# Mutating a nanobody against a bacterial O-acetyl-ADP-ribose deacetylase

The target was a bacterial O-acetyl-ADP-ribose deacetylase. Its site combined an exposed β-strand edge, bearing two arginines, with hydrophobic side chains from the neighbouring helices.

Target sequence: MDGAIHRAGGPAILRECREIRRTRHPDGLPAGRAVTTGGGNLKARFVIHTVGPVWRGGSAGEDGVLADAYRSSIREAEAKGLSSLAFPAISTGVYGFPKDRAARIVAGLLKDYFLGGPKLSRIRMVFFSAADAEIFLKEAAPLLTGSP

Starting nanobody: QVQLQESGGGLVQAGGSLRLSCAASGRTFSDYIMGWFRKAPGKEREFVAAIGGSSGTAYYADSVKGRFAFSRDNAKNTVYLQMNSLKPEDTAVYYCVADNGYSIELGGGLTFDYWGQGTQVTVSS

Backbone model:
């Protein structure tokens, strides 16, 4: 995902990322944190950059770090006054986070977000495959359509 | 470009059954996430059911779970909602909905990009 964003967005996004690294995160962006750049050549007004956890088996706080990556990104979008946000499936690729577990965590935090007076009106989860989207739908539907 | 056409609505007595159909045109929907919403007079639209494109597994609102069965026939580019044990509170306009199978959109609940025109279901007591 990051490589495709830099290729499509062009050098302005890369320059901003280097400046943020130099001034705010010289040792790299900590897992669970997020920063914002402009969209460069992309259609989006802004790109929010975040680092999810590498999966180490589940006992190293990975669930909390994943949740923090999503929450930090939402806070960045709200700070820019945005009404919508799209996410990739953070950490479920080469970082190895189990897809069903990630889906439960993300669906839960999004449910809580929308119940708590959200400033964003829409959040879109974008997946590499239809099968991955269906895993998220399976875990999200009971939480987002269920009883009070 | 995508069009959804509902059919199968009507008047039925409480305890009865209806089967709604939704024929899709403009493209093959085998990978799409499909669903049903309903709108009763004086109420907000509510989610009824969704069905995934990959496995065909269906998901239901609590109010209809166990009574409604959602299925798809990819050869006919059509989905079906079998509604059993109907109650007067099931009276509503039922809308077929669809979204591409690579994303899920949320805005307080599941949301969908494509909407049919709706079909009326009336359940008399």
């Amino acid at each position: 995902m990051d490589g495709a964003i830099h290729r499509a967005g062009g050098p302005a996004i890369l320059r901003e990322c280097r400046e943020i690294r130099r001034t705010r995160h010289p040792d790299g962006l900590p897992a669970g944190r997020a920063v914002t750049t402009g969209g460069g050549n992309l259609k989006a007004r802004f790109v929010i950059h975040t680092v999810g956890p590498v999966w180490r088996g589940g006992s190293a706080g990975e669930d909390g770090v994943l949740a923090d990556a999503y929450r930090s990104s939402i806070r960045e979008a709200e700070a820019k006054g945005l009404s919508s946000l799209a996410f990739p499936a953070i950490s479920t690729g080469v970082y190895g986070f189990p897809k069903d577990r990630a889906a439960r965590i993300v669906a839960g935090l999004l449910k809580d977000y929308f119940l708590g007076g959200p400033k964003l009106s829409r959040i879109r989860m974008v997946f590499f495959s239809a099968a991955d989207a269906e895993i998220f739908l399976k875990e999200a539907a009971p939480l987002l359509t269920g009883s009070p | 470009q995508v069009q959804l056409q509902e059919s199968g609505g009507g008047l039925v007595q409480a305890g009865g059954s209806l089967r709604l159909s939704c024929a899709a045109s403009g493209r093959t929907f085998s990978d799409y996430i499909m669903g049903w919403f309903r709108k009763a007079p004086g109420k907000e639209r509510e989610f009824v059911a969704a069905i995934g494109g990959s496995s065909g597994t269906a998901y239901y609102a609590d109010s209809v779970k166990g009574r409604f069965a959602f299925s798809r026939d990819n050869a006919k580019n059509t989905v079906y909602l079998q509604m059993n044990s109907l109650k007067p509170e099931d009276t509503a306009v039922y809308y077929c909905v669809a979204d591409n199978g690579y994303s899920i959109e949320l805005g307080g609940g599941l949301t969908f990009d494509y909407w049919g025109q709706g079909t009326q279901v009336t359940v008399s007591s």

Structures and outcomes were computed rather than measured, each effect reflecting how a predicted interface was rated. Numbering is sequential along each chain, without an antibody scheme.

In the starting model, the first baseline, CDR3 paired its backbone with target Ile123, Met125 and Phe127, while CDR2 met the helix around target Glu134.

## G101A and Y102N

G101A with Y102N improved predicted binding and became the baseline. Binder Tyr102 had rested against target Phe128 and Ser129. Asn102 gave up that packing, kept the backbone pairing with target Phe127 and added a side-chain hydrogen bond to the same backbone. Binder Ala101 made little contact but may have stiffened the loop, so either mutation could have helped.

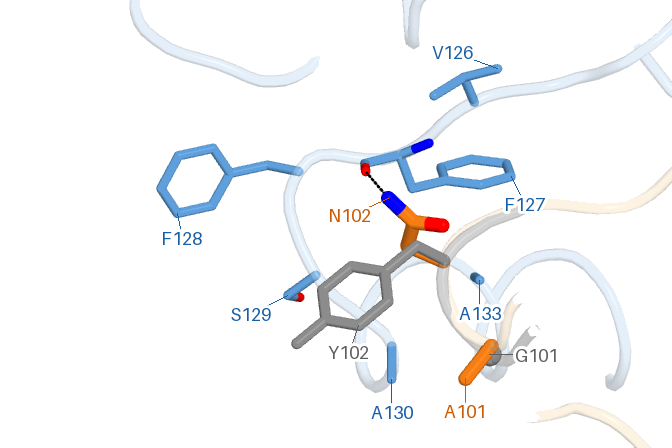
G101A and Y102N near target Phe127, Phe128 and Ser129, with old side chains gray, new ones orange and target residues blue. The close-ups each come from a single predicted structure, whose polar contacts are dashed; the discussion ignores those that don't recur across predictions.

## S54I and E105S

The variant with S54I and E105S ranked higher, and both were carried forward. Binder Ile54 traded serine's side-chain hydrogen bond to target Glu134 for packing against Ala130 and Ala131, a small nonpolar patch suited to isoleucine. Binder Ser105 replaced glutamate's salt bridges to target Arg122 and Arg124 with a hydrogen bond to Arg124, suggesting that those bridges were dispensable.

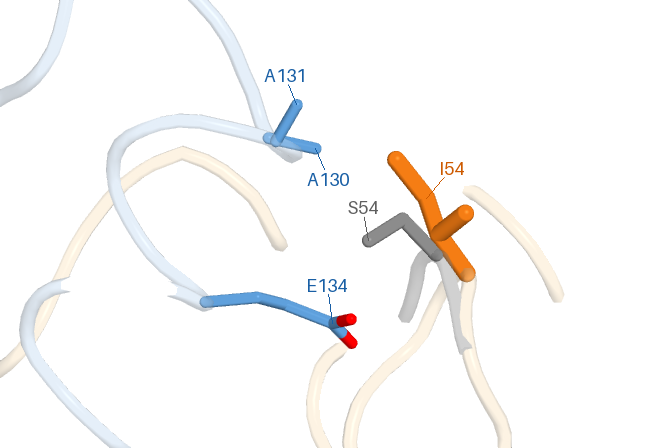
S54I beside target Ala130, Ala131 and Glu134.

## S103V and T111I

Predicted binding was essentially unchanged by S103V and T111I, so the baseline stayed. Where serine and threonine had only grazed the target, binder Val103 lay against target Arg124 and Val126, and binder Ile111 against target Arg122. Loss of the hydrogen bond from binder Ser105 may have offset this packing.

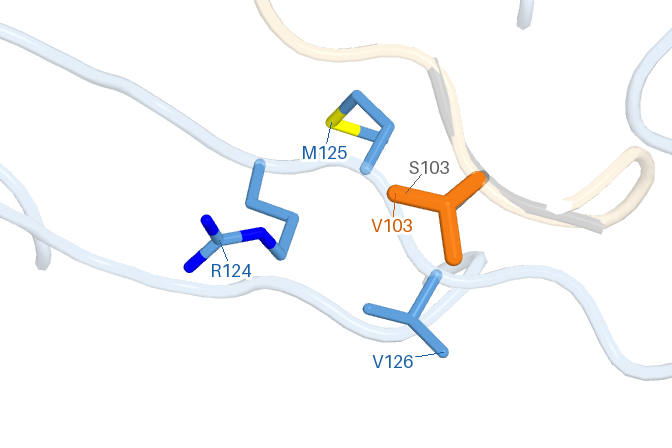
S103V beside target Arg124, Met125 and Val126.

## Y59F, G109F and T111W

Together, Y59F, G109F and T111W ranked lower and were dropped. Binder Phe59 kept tyrosine's contacts, Phe109 reached target Leu115, Leu144 and Gly146, and binder Trp111 met target Arg122. However, binder Asn102 lost its side-chain hydrogen bond, and binder Leu110 left target Leu144. The added bulk may have disturbed the seating of CDR3.

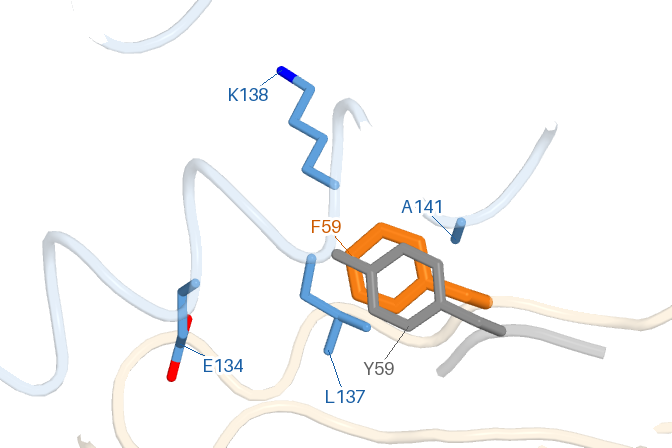
Y59F near target Leu137, Lys138 and Ala141.

## S55D, Y59L and D113Y

Combining S55D, Y59L and D113Y reduced predicted binding, leaving the baseline in place. Binder Asp55 gained a salt bridge to target Lys138 but sat near the like charge of Glu134. Binder Leu59 lost contact with that lysine, and Tyr113 forfeited aspartate's bridges to target Arg122 and Arg124. Any of these could have been costly.

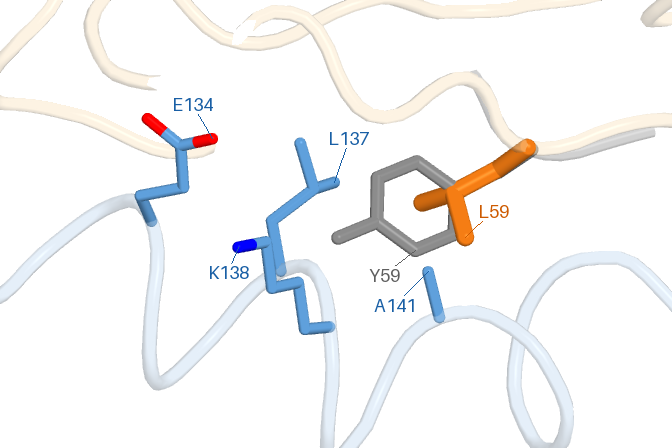
Y59L near target Leu137, Lys138 and Ala141.

## S103T and I104F

With S103T and I104F, the design ranked far lower and was discarded. Binder Thr103 leaned on target Arg124. Binder Phe104 retained isoleucine's pairing with target Met125 and packing against Phe136 and Leu137, although binder Leu110 lost contact with the latter. These modest changes hardly explain the drop; perhaps the ring fitted poorly where a branched chain had sat.

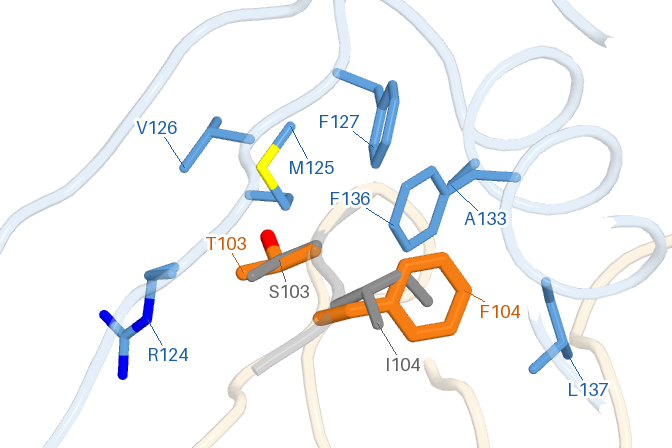
S103T and I104F among target Arg124, Met125, Phe136 and Leu137.

## N102P and S103V

N102P plus S103V sharply reduced predicted binding, and the baseline stood. Binder Pro102 lost asparagine's hydrogen bonds to target Phe127 and paired with Met125 instead, while binder Val103 lay against target Arg122 and Arg124. Proline has no backbone NH to donate and probably forced this slip in register, since the valine had been tolerated earlier.

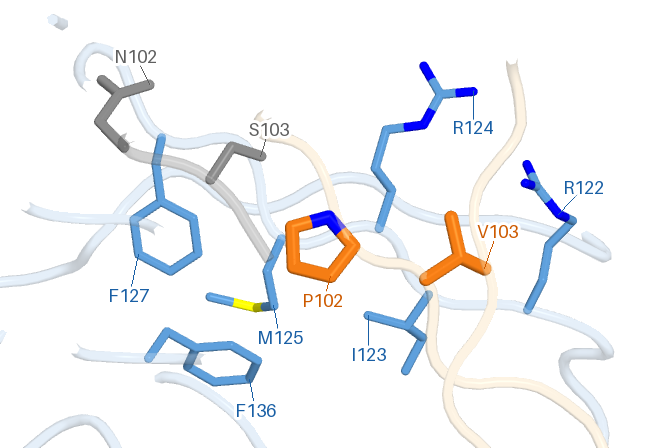
N102P and S103V along target Arg122 to Phe127, with the old binder laid onto the new pose.

## D99Q, S103V and L106I

Predicted binding improved with D99Q, S103V and L106I, which formed the next baseline. Binder Ile106 kept leucine's backbone pairing with target Ile123 and contact with Leu144, but exchanged target Leu110 for Phe114 and Phe136. Its branching may suit that aromatic surface. Binder Val103 covered target Arg124 and Val126, while binder Ser105 again lost its hydrogen bond. Binder Gln99 made no stable contact, where aspartate had made little. No single mutation could be credited.

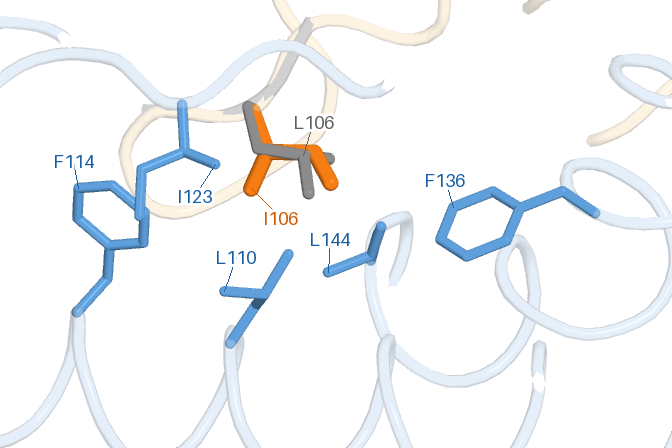
L106I among target Leu110, Phe114, Ile123, Phe136 and Leu144.

## S55T and G109N

The S55T and G109N variant ranked about level with the baseline and was not kept. Binder Thr55 preserved serine's hydrogen bonds to target Glu134 and added packing. Binder Asn109, unlike glycine, settled against target Leu144 and bonded to the Gly146 backbone. These additions apparently counted for little.

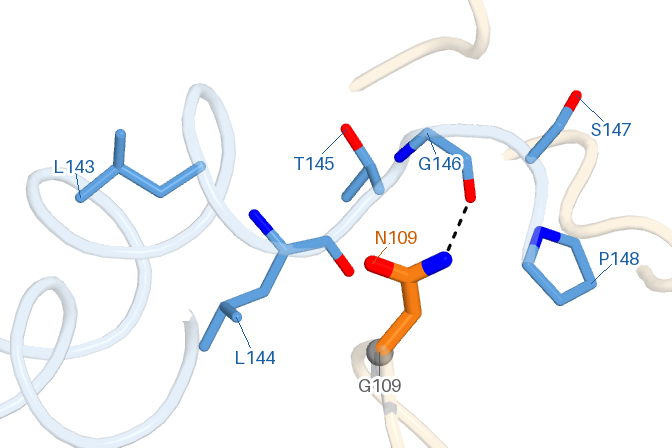
G109N near target Leu144, Thr145 and Gly146.

## S105W and I106E

S105W with I106E ranked far lower and was set aside. The pose shifted: binder Trp105 took over the hydrophobic patch and the pairing with target Ile123, while binder Glu106 formed a salt bridge with target Arg122. Binder Asn102 lost its bonds to target Phe127. The loop probably rearranged to bury tryptophan and keep the carboxylate out of nonpolar surroundings.

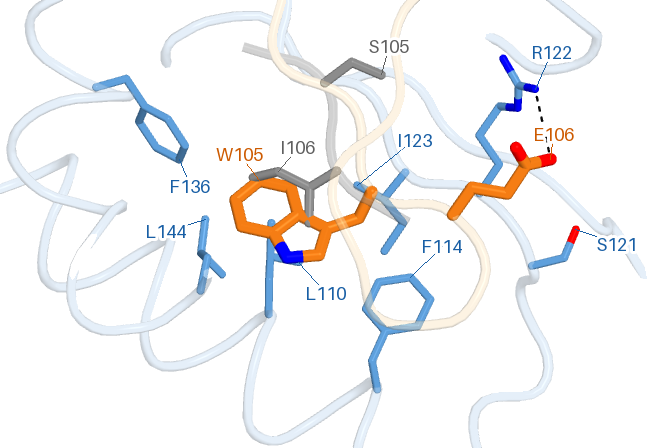
S105W and I106E near target Phe114, Arg122, Ile123 and Phe136, with the old binder laid onto the new pose.

## G53A, G108Y and L110I

G53A, G108Y and L110I left predicted binding much the same, and none was retained. Binder Ala53 and Tyr108 only brushed the target, as the glycines had. Binder Ile110 still touched target Leu144 and Thr145, swapped Leu137 for Ala141 and lost a backbone bond to Leu144. Either aliphatic side chain seemed acceptable.

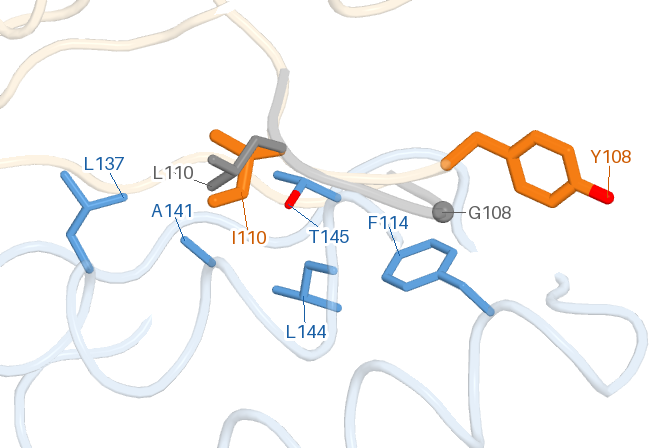
L110I and G108Y near target Phe114, Ala141, Leu144 and Thr145.

## G52R and D113E

Predicted binding was greatly reduced by G52R and D113E, so the baseline held. Binder Arg52 gained a salt bridge to target Glu134, but binder Ile54 and Ser55 lost their backbone hydrogen bonds to it, suggesting that arginine crowded CDR2. Binder Glu113, despite keeping its charge, lost aspartate's bridge to target Arg124.

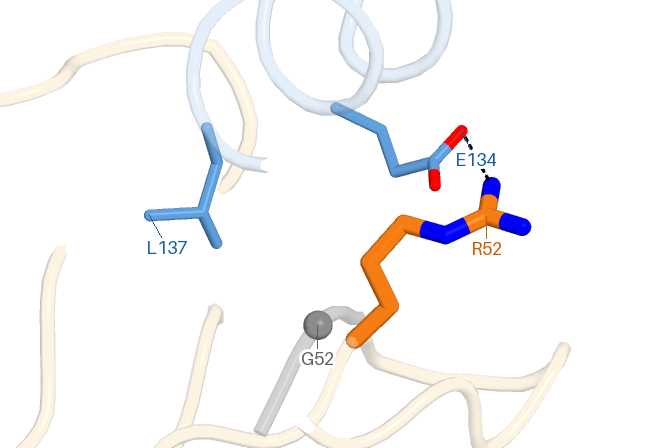
G52R beside target Glu134 and Leu137.

## G53A, G56S and G109L

The ranking hardly moved with G53A, G56S and G109L, which were not adopted. Both CDR2 positions stayed largely clear of the target. Binder Leu109 reached target Leu143 and Thr145, but binder Ile104, Ile106 and Leu110 each lost some packing, so contact seemed merely redistributed.

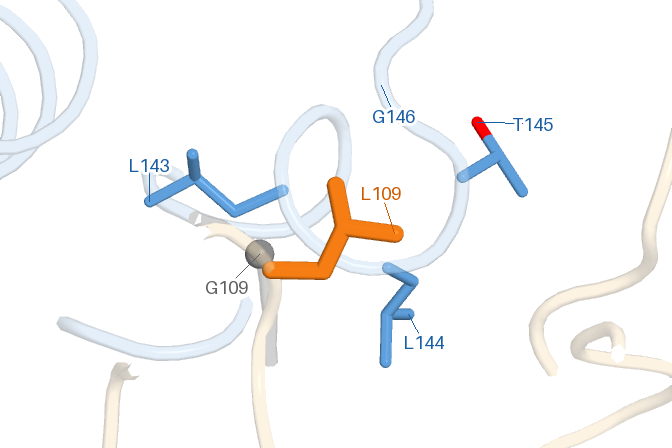
G109L beside target Leu143, Leu144 and Thr145.

## G56P and G108E

G56P and G108E made no appreciable difference to predicted binding, and the baseline remained. Binder Pro56 had no lasting contact, and Glu108, like glycine, only skimmed target Phe114. Binder Ser55 lost its side-chain hydrogen bond to target Glu134, apparently at little cost.

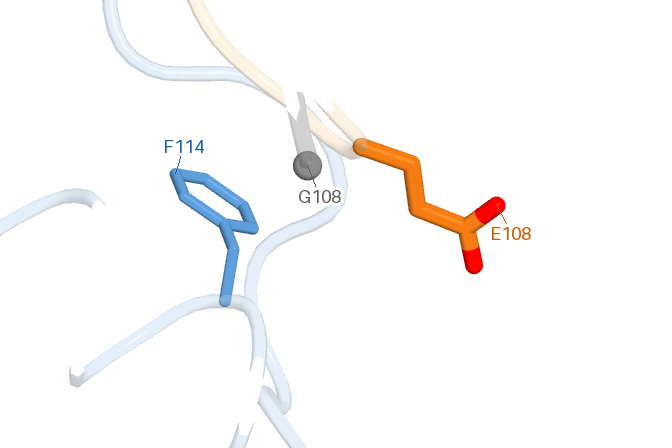
G108E near target Phe114.

## V103N, S105E and T111A

The variant carrying V103N, S105E and T111A ranked lower and was dropped. Binder Asn103 kept valine's contacts, and Glu105 regained a salt bridge to target Arg124. Meanwhile binder Ala111 lost touch with target Arg122, binder Asn102 lost its side-chain bond, and Ile104 lost packing against target Phe127 and Ala133. The restored charge pair apparently could not compensate.

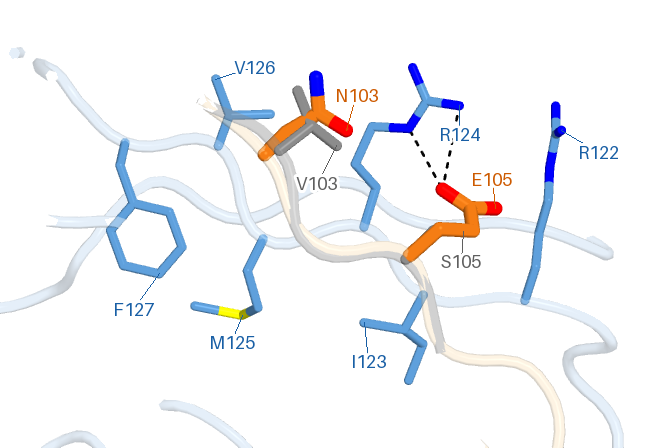
V103N and S105E beside target Arg122, Arg124 and Val126.

## The design with S54I, D99Q, G101A, Y102N, S103V, E105S and L106I

The best design carried these seven mutations. It ranked far higher than the start, and its interface was predicted with confidence.

Final nanobody: QVQLQESGGGLVQAGGSLRLSCAASGRTFSDYIMGWFRKAPGKEREFVAAIGGISGTAYYADSVKGRFAFSRDNAKNTVYLQMNSLKPEDTAVYYCVAQNANVISIGGGLTFDYWGQGTQVTVSS

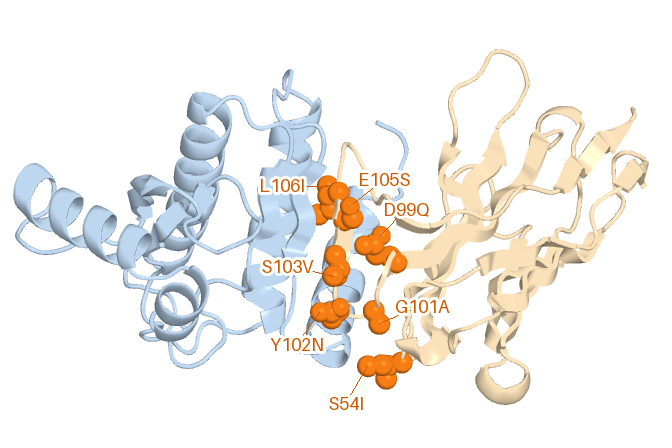
The final complex, with the target pale blue, the binder pale orange and the mutated side chains as orange spheres.

## What this target wants from a binder

The predictions favored a CDR3 that extended the target's sheet, with binder positions 102, 104 and 106 paired to target Phe127, Met125 and Ile123. Along this binder stretch, the preferred combination was a hydrogen-bonding asparagine at 102, valine at 103, a small serine at 105, and isoleucines at 104 and 106 facing the hydrophobic surface. Support came from an aliphatic residue at binder 110 and from binder Asp113 pairing with target Arg124. In CDR2, the models favored a small Gly52, a nonpolar Ile54, Tyr59 against the helix, and intact backbone bonds to target Glu134.

Because mutations came in groups, the warnings are inferences. The predictions argued against proline at binder 102, aromatic bulk at 104 or 105, negative charge at 55 or 106, arginine at 52 and replacement of Asp113. Extra packing at 109 or 111 brought no evident gain, and new salt bridges did not rescue variants that lost backbone hydrogen bonds.